Biochemist: An aspartate sits in an acidic loop just past a helix of our target, the SbtR-like C-terminal domain-containing transcriptional regulator. We start with an antibody Fv facing it.

The target is: MAEPAEPAVVRLRAALRTFAEIQYDSARHHGGELAALLHSGEHVDRARQRLREFVENLIAEAAQDGDLRDDVAAGELAGYCLHALTAAGTVDSHDAVHRLVAVTLAGLGTPAPPP

The starting Fv is: VH: QVQLQESGPGLVAPSQSLSITCTVSGFSLAFRRVNWVRQPPGKGLEWLGMIRHDGNTEYNSALKSRLSISKDNSKSQVFLKMNSLHTDDTARYYCARPKHAGFAYWGQGTTVTVSS VL: DIVLTQSPASLSASVGETVTITCRASGNVYRKLAWYQQKQGKSPQLLVYYASYLLDGVPSRFSGSGSGTQYSLKINSLQPDDFGSYYCQHSYTLPTFGGGTKLEIK

Computed backbone of the complex, before any changes:
């Protein structure tokens, strides 16, 4: 089994960027009904769940490494990241996608102020 | 700027307890972990334990029965307690914070001598 | 617990020489291996994390390498400031440190 070449936080950034780019590219694909069918159904639901678990595991590892916030459950942060980055489908450029990824990652490192 | 600073008793008698305070700044104990490490004179580094954001702890298995780590988030303080001291517990005691899966931030350490 | 065996225990070298320190783990640590420098009377300072990444500000003459159970720290073109003790440490499971290597000026 090959060992990960890079720290968990670096792997997480790459995974989130890849997901965001897919959202961006999918929005520009004029496949209409076919794209909609590919984004719904049992196969897509299982793929989404596996992606969420993958992102969750990376967040947990990066938090253990001291690189991310430790006070919010990794599963909640995974859900946050993936939902936030669906917004990449609404932006007009790759630069805007990268800014959304950066903003999303910043939320993983900064605790919320106390109520 | 992340800083950690230890304060301890200096000299302690055998069979007594050791209490050391780590005061932190530049980060919150509510979302970061803190580790304890010691170094006997002229010897290497030994990890003692750590405390997570939620107060859960892990300890060096060889020392677990004698160690207790706690914290007070509002005072930005982490506490190390070690019971039933031996002269072999003479060491410099450090607190440290991980980043990048390594201890990127260390206090200056405090020396504790266990002597009768 | 994973045991780290560090070698050599001590090493004498001259300014300008290249030295290599090794760290062998009793089990795979999956590149979660750090290197520290410690000067006499000072706290350890992190040099290398994740086996091969240099912490910002560490001179490029330091390099880490390895995977699995075998890791090394190389110091090219030794400078007077490089003498001191060096430790490896893993954080894959409960952290443990290597026994240290004392690097002395010849």
């Amino acid at each position: 089994m090959a060992e990960p070449a890079e720290p968990a936080v670096v792997r997480l950034r790459a995974a989130l960027r890849t997901f965001a780019e897919i959202q961006y590219d999918s929005a520009r694909h004029h496949g209409g009904e076919l794209a909609a069918l590919l984004h719904s159904g049992e196969h897509v639901d299982r793929a989404r769940q596996r992606l969420r678990e993958f992102v969750e595991n990376l967040i947990a590892e990066a938090a253990q490494d001291g690189d991310l916030r430790d006070d919010v459950a990794a599963g909640e942060l995974a859900g946050y990241c993936l939902h936030a980055l669906t917004a990449a489908g609404t932006v007009d450029s790759h630069d805007a996608v990268h800014r959304l990824v950066a903003v999303t990652l910043a939320g993983l490192g900064t605790p919320a102020p106390p109520p | 700027q992340v800083q950690l600073q230890e304060s301890g008793p200096g000299l302690v008698a055998p069979s007594q307890s050791l209490s050391i305070t780590c005061t932190v700044s530049g980060f919150s104990l509510a979302f970061r972990r803190v580790n304890w490490v010691r170094q006997p004179p002229g010897k290497g580094l030994e990890w003692l334990g750590m405390i997570r954001h939620d107060g859960n702890t892990e300890y060096n298995s060889a020392l677990k029965s004698r160690l207790s780590i706690s914290k007070d988030n509002s005072k930005s303080q982490v506490f190390l307690k070690m019971n039933s001291l031996h002269t072999d517990d003479t060491a410099r005691y450090y607190c440290a914070r991980p980043k990048h899966a390594g201890f990127a931030y260390w206090g200056q350490g405090t020396t504790v001598t266990v002597s009768s | 617990d994973i045991v780290l065996t560090q070698s050599p225990a001590s090493l004498s070298a001259s300014v300008g020489e290249t030295v290599t320190i090794t760290c062998r783990a009793s089990g795979n640590v999956y590149r979660k291996l750090a290197w520290y420098q410690q000067k006499q009377g000072k706290s350890p300072q992190l040099l290398v994390y994740y086996a091969s990444y240099l912490l910002d500000g560490v001179p490029s003459r330091f390099s880490g390498s390895g995977s699995g159970t075998q890791y090394s720290l190389k110091i090219n073109s030794l400078q007077p400031d490089d003498f001191g003790s060096y430790y490896c440490q893993h954080s894959y499971t409960l952290p443990t440190f290597g026994g240290g290597t004392k690097l002395e000026i010849k």

Structural biologist: That aspartate is D70. HC and LC mark the antibody's heavy and light chains, numbered sequentially; unmarked residues are the target's. All structures and binding changes here are computed, not measured.

Biochemist: Is predicted binding gained or reduced with HC R33I and LC Y50V?

Structural biologist: Reduced. HC R33 forms a salt bridge with D70, which isoleucine cannot. LC Y50 hydrogen-bonds to the backbone of P4 and E6, while valine only rests against P7. Either loss could matter.

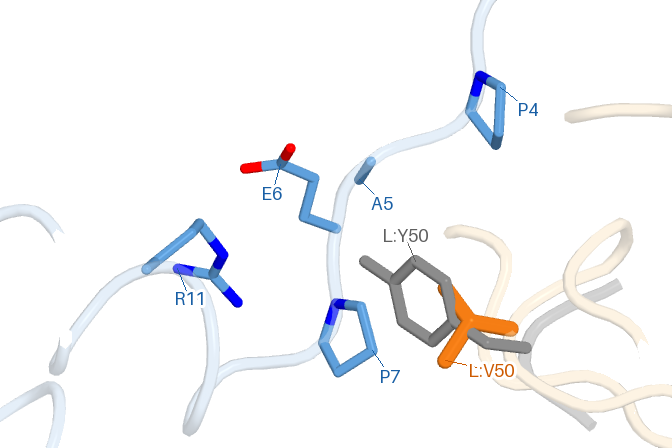
LC Y50V beside target P4 to P7, with the old side chain gray, the new orange and the target blue. Each close-up shows one of several predicted models, with close polar atoms joined by dashes; the text follows the consensus of the predictions, so the two can differ.

Biochemist: How does HC F31W with LC Y50R fare against the parent, our best design so far?

Structural biologist: Far worse in the prediction, with no reliable pose. HC F31 lies against D71 and P111, where tryptophan may be too bulky, and arginine replaces the LC ring covering E6 and P7.

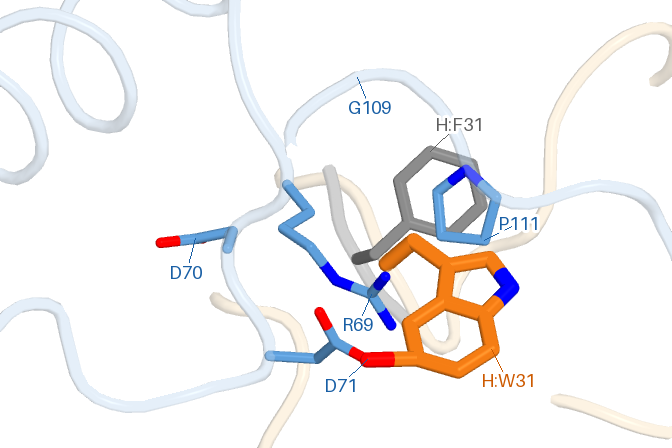
HC F31W near target D70, D71 and P111.

Biochemist: What do LC Y50F and LC Y53T do to binding strength?

Structural biologist: It is predicted to stay about level, so the parent stands. Phenylalanine loses the hydrogen bonds but packs along P4 to P7, and threonine lets go of P7. LC R31 gains a bond to the P4 backbone. The ring at LC 50 may matter more than its hydroxyl.

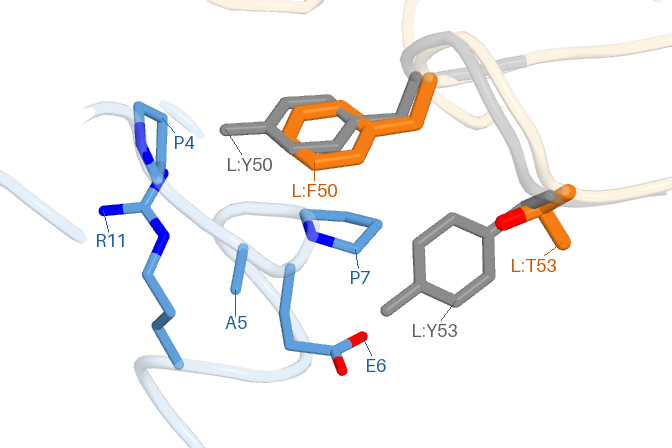
LC Y50F and Y53T beside target P4 to P7.

Biochemist: Is binding gained or reduced with HC F31W plus LC R31F, K32H and Y53R?

Structural biologist: Sharply reduced, the model says, and the pose is uncertain. LC K32 normally makes salt bridges with E61 and D65, which a mostly neutral histidine would struggle to keep. HC W31 recurs, but is never tested alone.

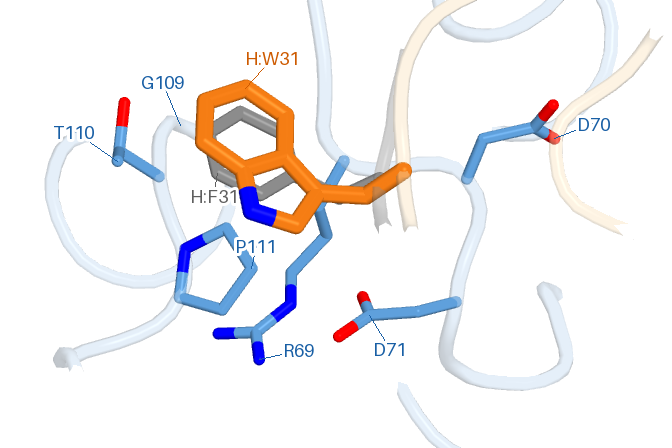
HC F31W near target R69 to D71 and P111.

Biochemist: How does the HC F31I, LC Y30R mutant compare?

Structural biologist: It is predicted to fare better and becomes the parent. Isoleucine preserves the backbone bond to D70 and the packing on D71 and P111. Arginine only grazes E3, though its charge may suit this acidic stretch. HC R32 gains a bond to the G109 backbone, while HC H53 loses one to D70.

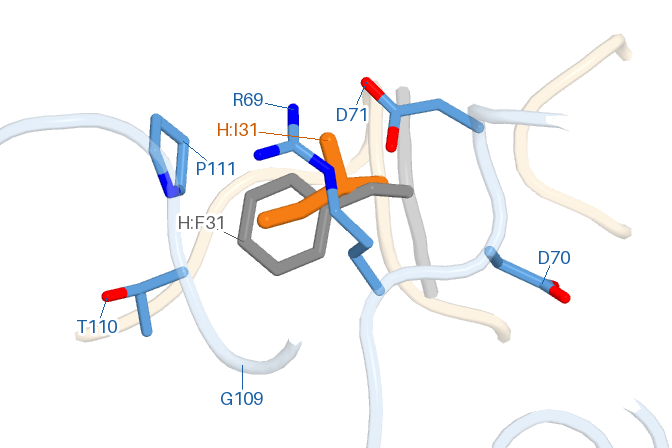
HC F31I near target D70, D71 and P111.

Biochemist: What is the impact of HC R32K, H53Y, P98N and A101H?

Structural biologist: Predicted binding falls steeply, and no trustworthy pose emerges. In the parent, HC R32 bonds to the backbone of G66, L68 and G109, a spread lysine might not match. HC H53 and A101 sit against D70 and D65 respectively, so larger replacements may crowd them.

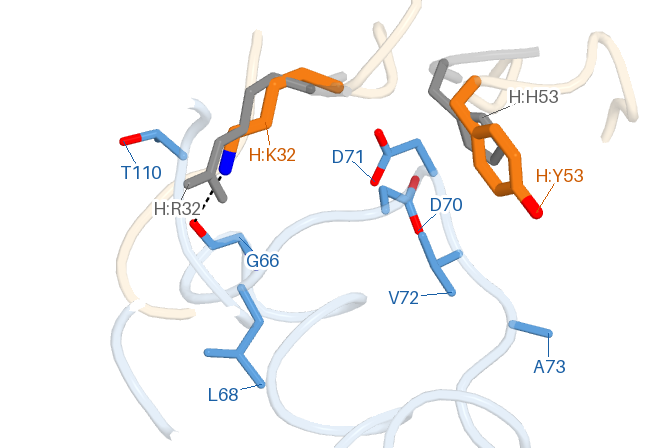
HC R32K and H53Y near target G66, L68, D70 and D71.

Biochemist: Do HC R52Y and P98A gain binding or reduce it?

Structural biologist: They gain it in the model, and both carry forward. HC 52 has no stable contact either way, and HC 98 still just brushes D65 and G66. HC I31 now packs against R69, but the contacts offer little further explanation.

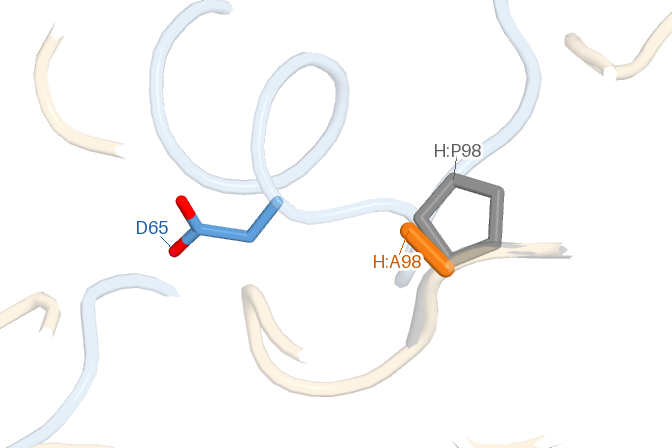
HC P98A near target D65.

Biochemist: How does HC I31F with R33Q fare?

Structural biologist: Worse, as modelled. Phenylalanine keeps D71 but loses the R69 packing and the backbone bond to D70. Glutamine turns the D70 salt bridge into a neutral hydrogen bond, probably a poorer match for a carboxylate.

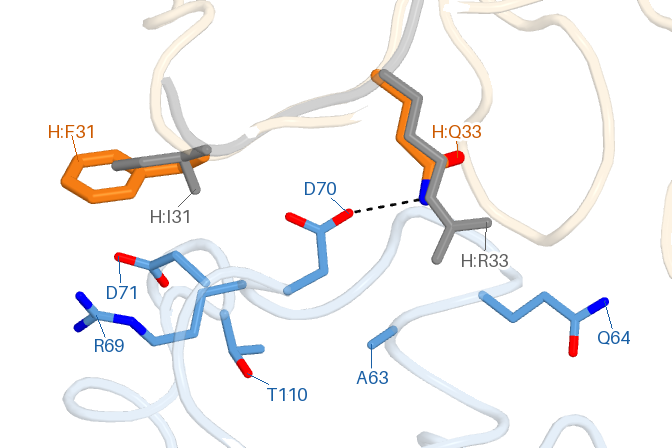
HC I31F and R33Q around target R69, D70 and D71.

Biochemist: How do LC N28F and Y50D affect binding strength?

Structural biologist: A large decrease is expected, with no dependable pose. Phenylalanine cannot keep the LC N28 hydrogen bond to E3. Aspartate removes the ring and brings negative charge near E6, which could repel it.

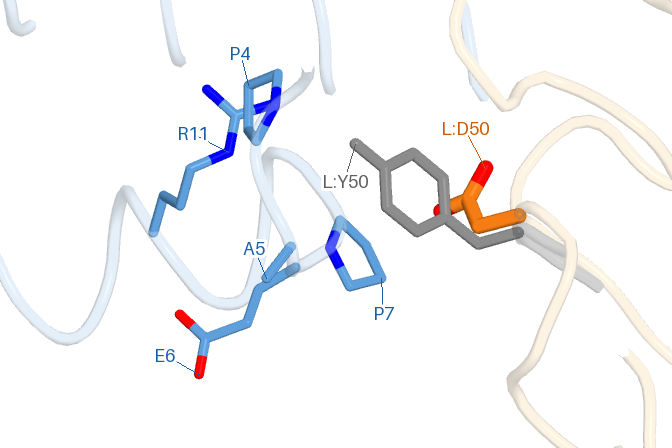
LC Y50D laid onto the parent's pose, beside target P4 to P7.

Biochemist: Is binding gained or reduced with HC G26I and LC K32Y?

Structural biologist: Predicted binding is reduced. Tyrosine still packs against E61 and hydrogen-bonds to it, but the salt bridges to E61 and D65 vanish, the likely cost. Isoleucine adds only a faint touch on P113.

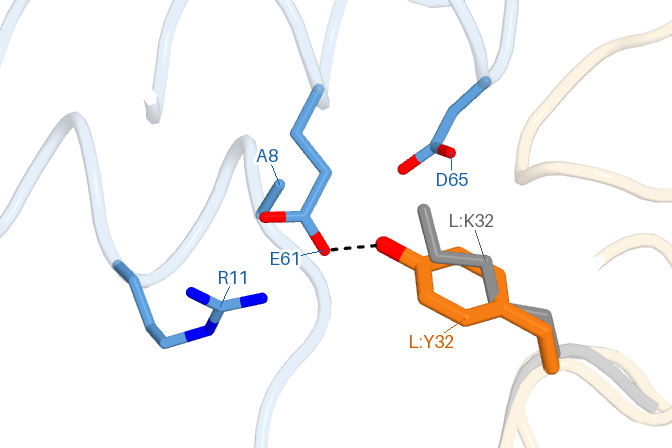
LC K32Y near target E61 and D65.

Biochemist: How does HC H53N with LC Y50V compare with the parent?

Structural biologist: It is predicted to do worse. Asparagine bonds to the D70 backbone but gives up the packing on D71. Valine again keeps only P7, seemingly too small to cover the segment.

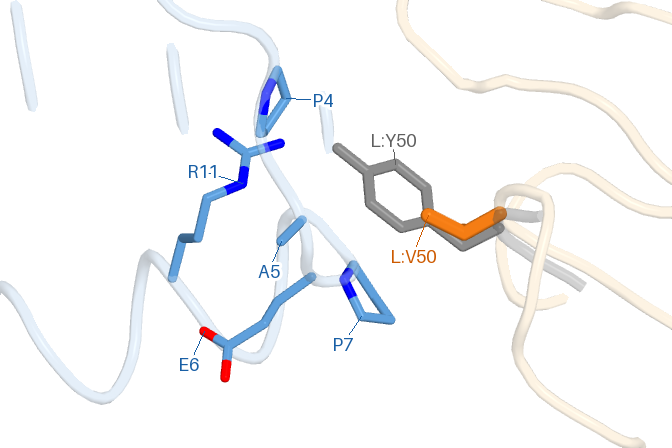
LC Y50V beside target P4 to P7.

Biochemist: What is the effect of HC R33Q and LC R30K?

Structural biologist: Computed binding strength decreases. Glutamine again forfeits the D70 salt bridge, and lysine scarcely reaches E3, where this parent's arginine packs. HC H53 regains a bond to D70, apparently too little to compensate.

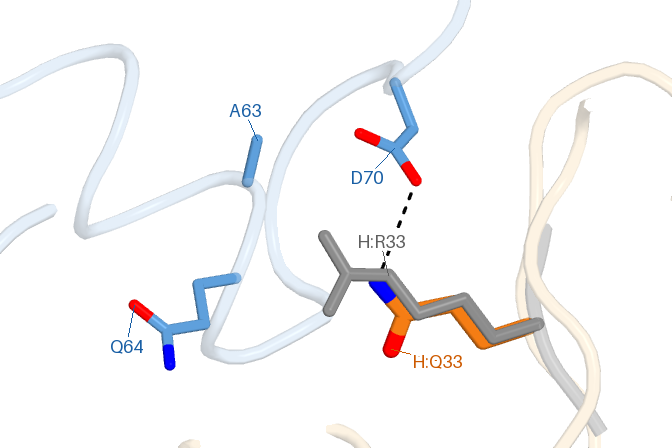
HC R33Q near target A63, Q64 and D70.

Biochemist: Gained or reduced with HC F27W, R32N and K99R plus LC R31M?

Structural biologist: Reduced, by prediction. HC R99 gains a salt bridge to D67, packing on P111 and a bond to the A112 backbone. But HC N32 loses the backbone bonds to G66 and L68, LC M31 leaves E3, and HC W27 makes no lasting contact. Those losses may outweigh the gains.

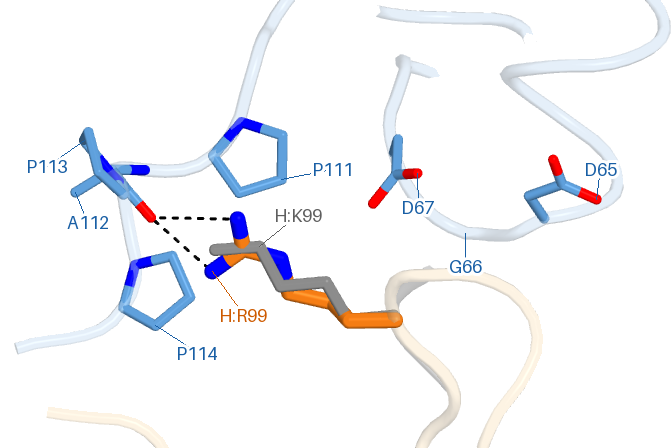
HC K99R near target D67, P111 and A112.

Biochemist: How does HC R33K with LC R30E fare?

Structural biologist: Worse in the model. Lysine keeps the D70 salt bridge and adds a bond to the A63 backbone. Glutamate loses the packing on E3 and puts like charges together, so I suspect that swap, though lysine is not cleared.

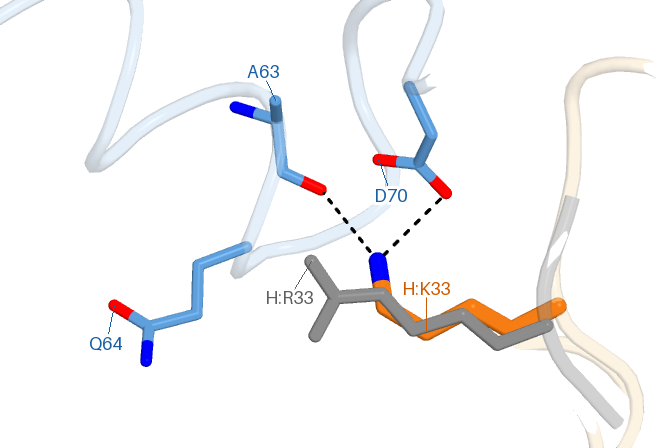
HC R33K near target A63, Q64 and D70.

Biochemist: What do HC A30G, H100L and A104L plus LC N28P do to binding strength?

Structural biologist: It is predicted to increase, making this the parent. Leucine at HC 100 keeps the backbone bonds to D65 and D67, losing the side-chain bond to D67. LC P28 releases E3, HC G30 still only skims D71, and HC L104 has no stable contact. Elsewhere, LC Y53 bonds to the A5 backbone and LC Y92 to Q64, while HC I31 leaves D71. The fit may shift favorably, but no single swap can be credited.

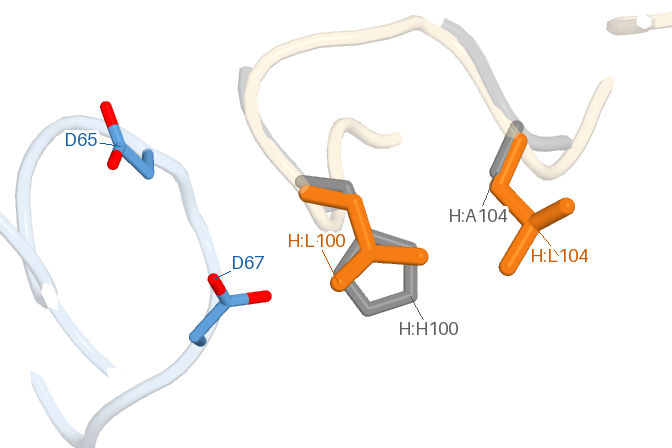
HC H100L and A104L near target D65 and D67.

Biochemist: Is binding gained or reduced with HC I31A, R33K and A101N plus LC Y50W?

Structural biologist: Greatly reduced in the prediction. Alanine trades R69 for D71 and P111, lysine retains the D70 salt bridge without the packing, and asparagine adds a bond to D65. Tryptophan loses the A5 packing and the bonds to P4 and E6, and the LC Y92 bond to Q64 disappears. These changes don't fully explain so large a drop.

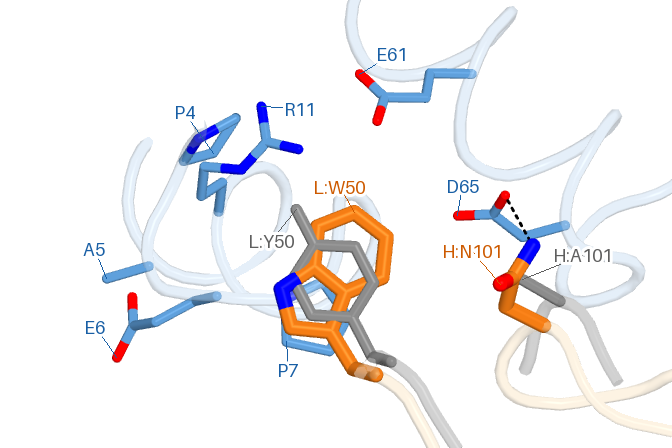
LC Y50W and HC A101N near target P4 to P7 and D65.

Biochemist: Which design is best overall?

Structural biologist: The one carrying HC A30G, F31I, R52Y, P98A, H100L and A104L with LC N28P and Y30R. It is predicted to bind far better than the start, with moderate confidence in the interface.

Its sequence is: VH: QVQLQESGPGLVAPSQSLSITCTVSGFSLGIRRVNWVRQPPGKGLEWLGMIYHDGNTEYNSALKSRLSISKDNSKSQVFLKMNSLHTDDTARYYCARAKLAGFLYWGQGTTVTVSS VL: DIVLTQSPASLSASVGETVTITCRASGPVRRKLAWYQQKQGKSPQLLVYYASYLLDGVPSRFSGSGSGTQYSLKINSLQPDDFGSYYCQHSYTLPTFGGGTKLEIK

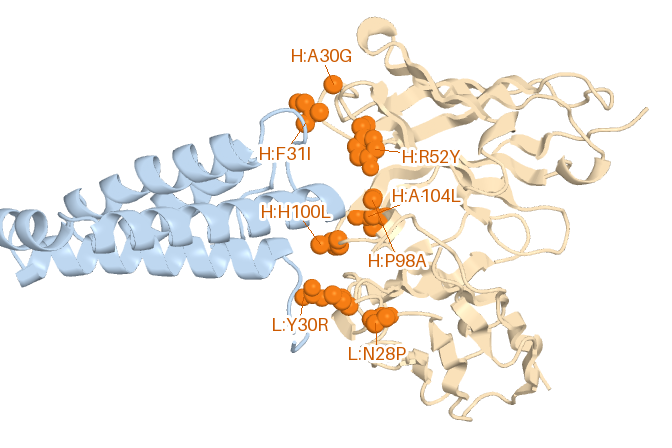
The final complex, target pale blue and binder pale orange, with side chains changed from the start as orange spheres.

Biochemist: So what does this target want?

Structural biologist: The predictions favor positive charge facing its acids: arginine at HC 33 for D70, lysine at LC 32 for E61 and D65, and arginines at LC 30 and 31 beside E3. They also favor bonds to its backbone, from arginine at HC 32 and from the main chain of HC I31, L100 and A101. HC H53 packs against D70 and D71, and P4 to P7 suits tyrosine, or perhaps phenylalanine, at LC 50.

They argue against removing those charges, placing acids near E3 or E6, shrinking LC 50, or putting tryptophan there or at HC 31. Since every mutant combines swaps, each preference remains an inference.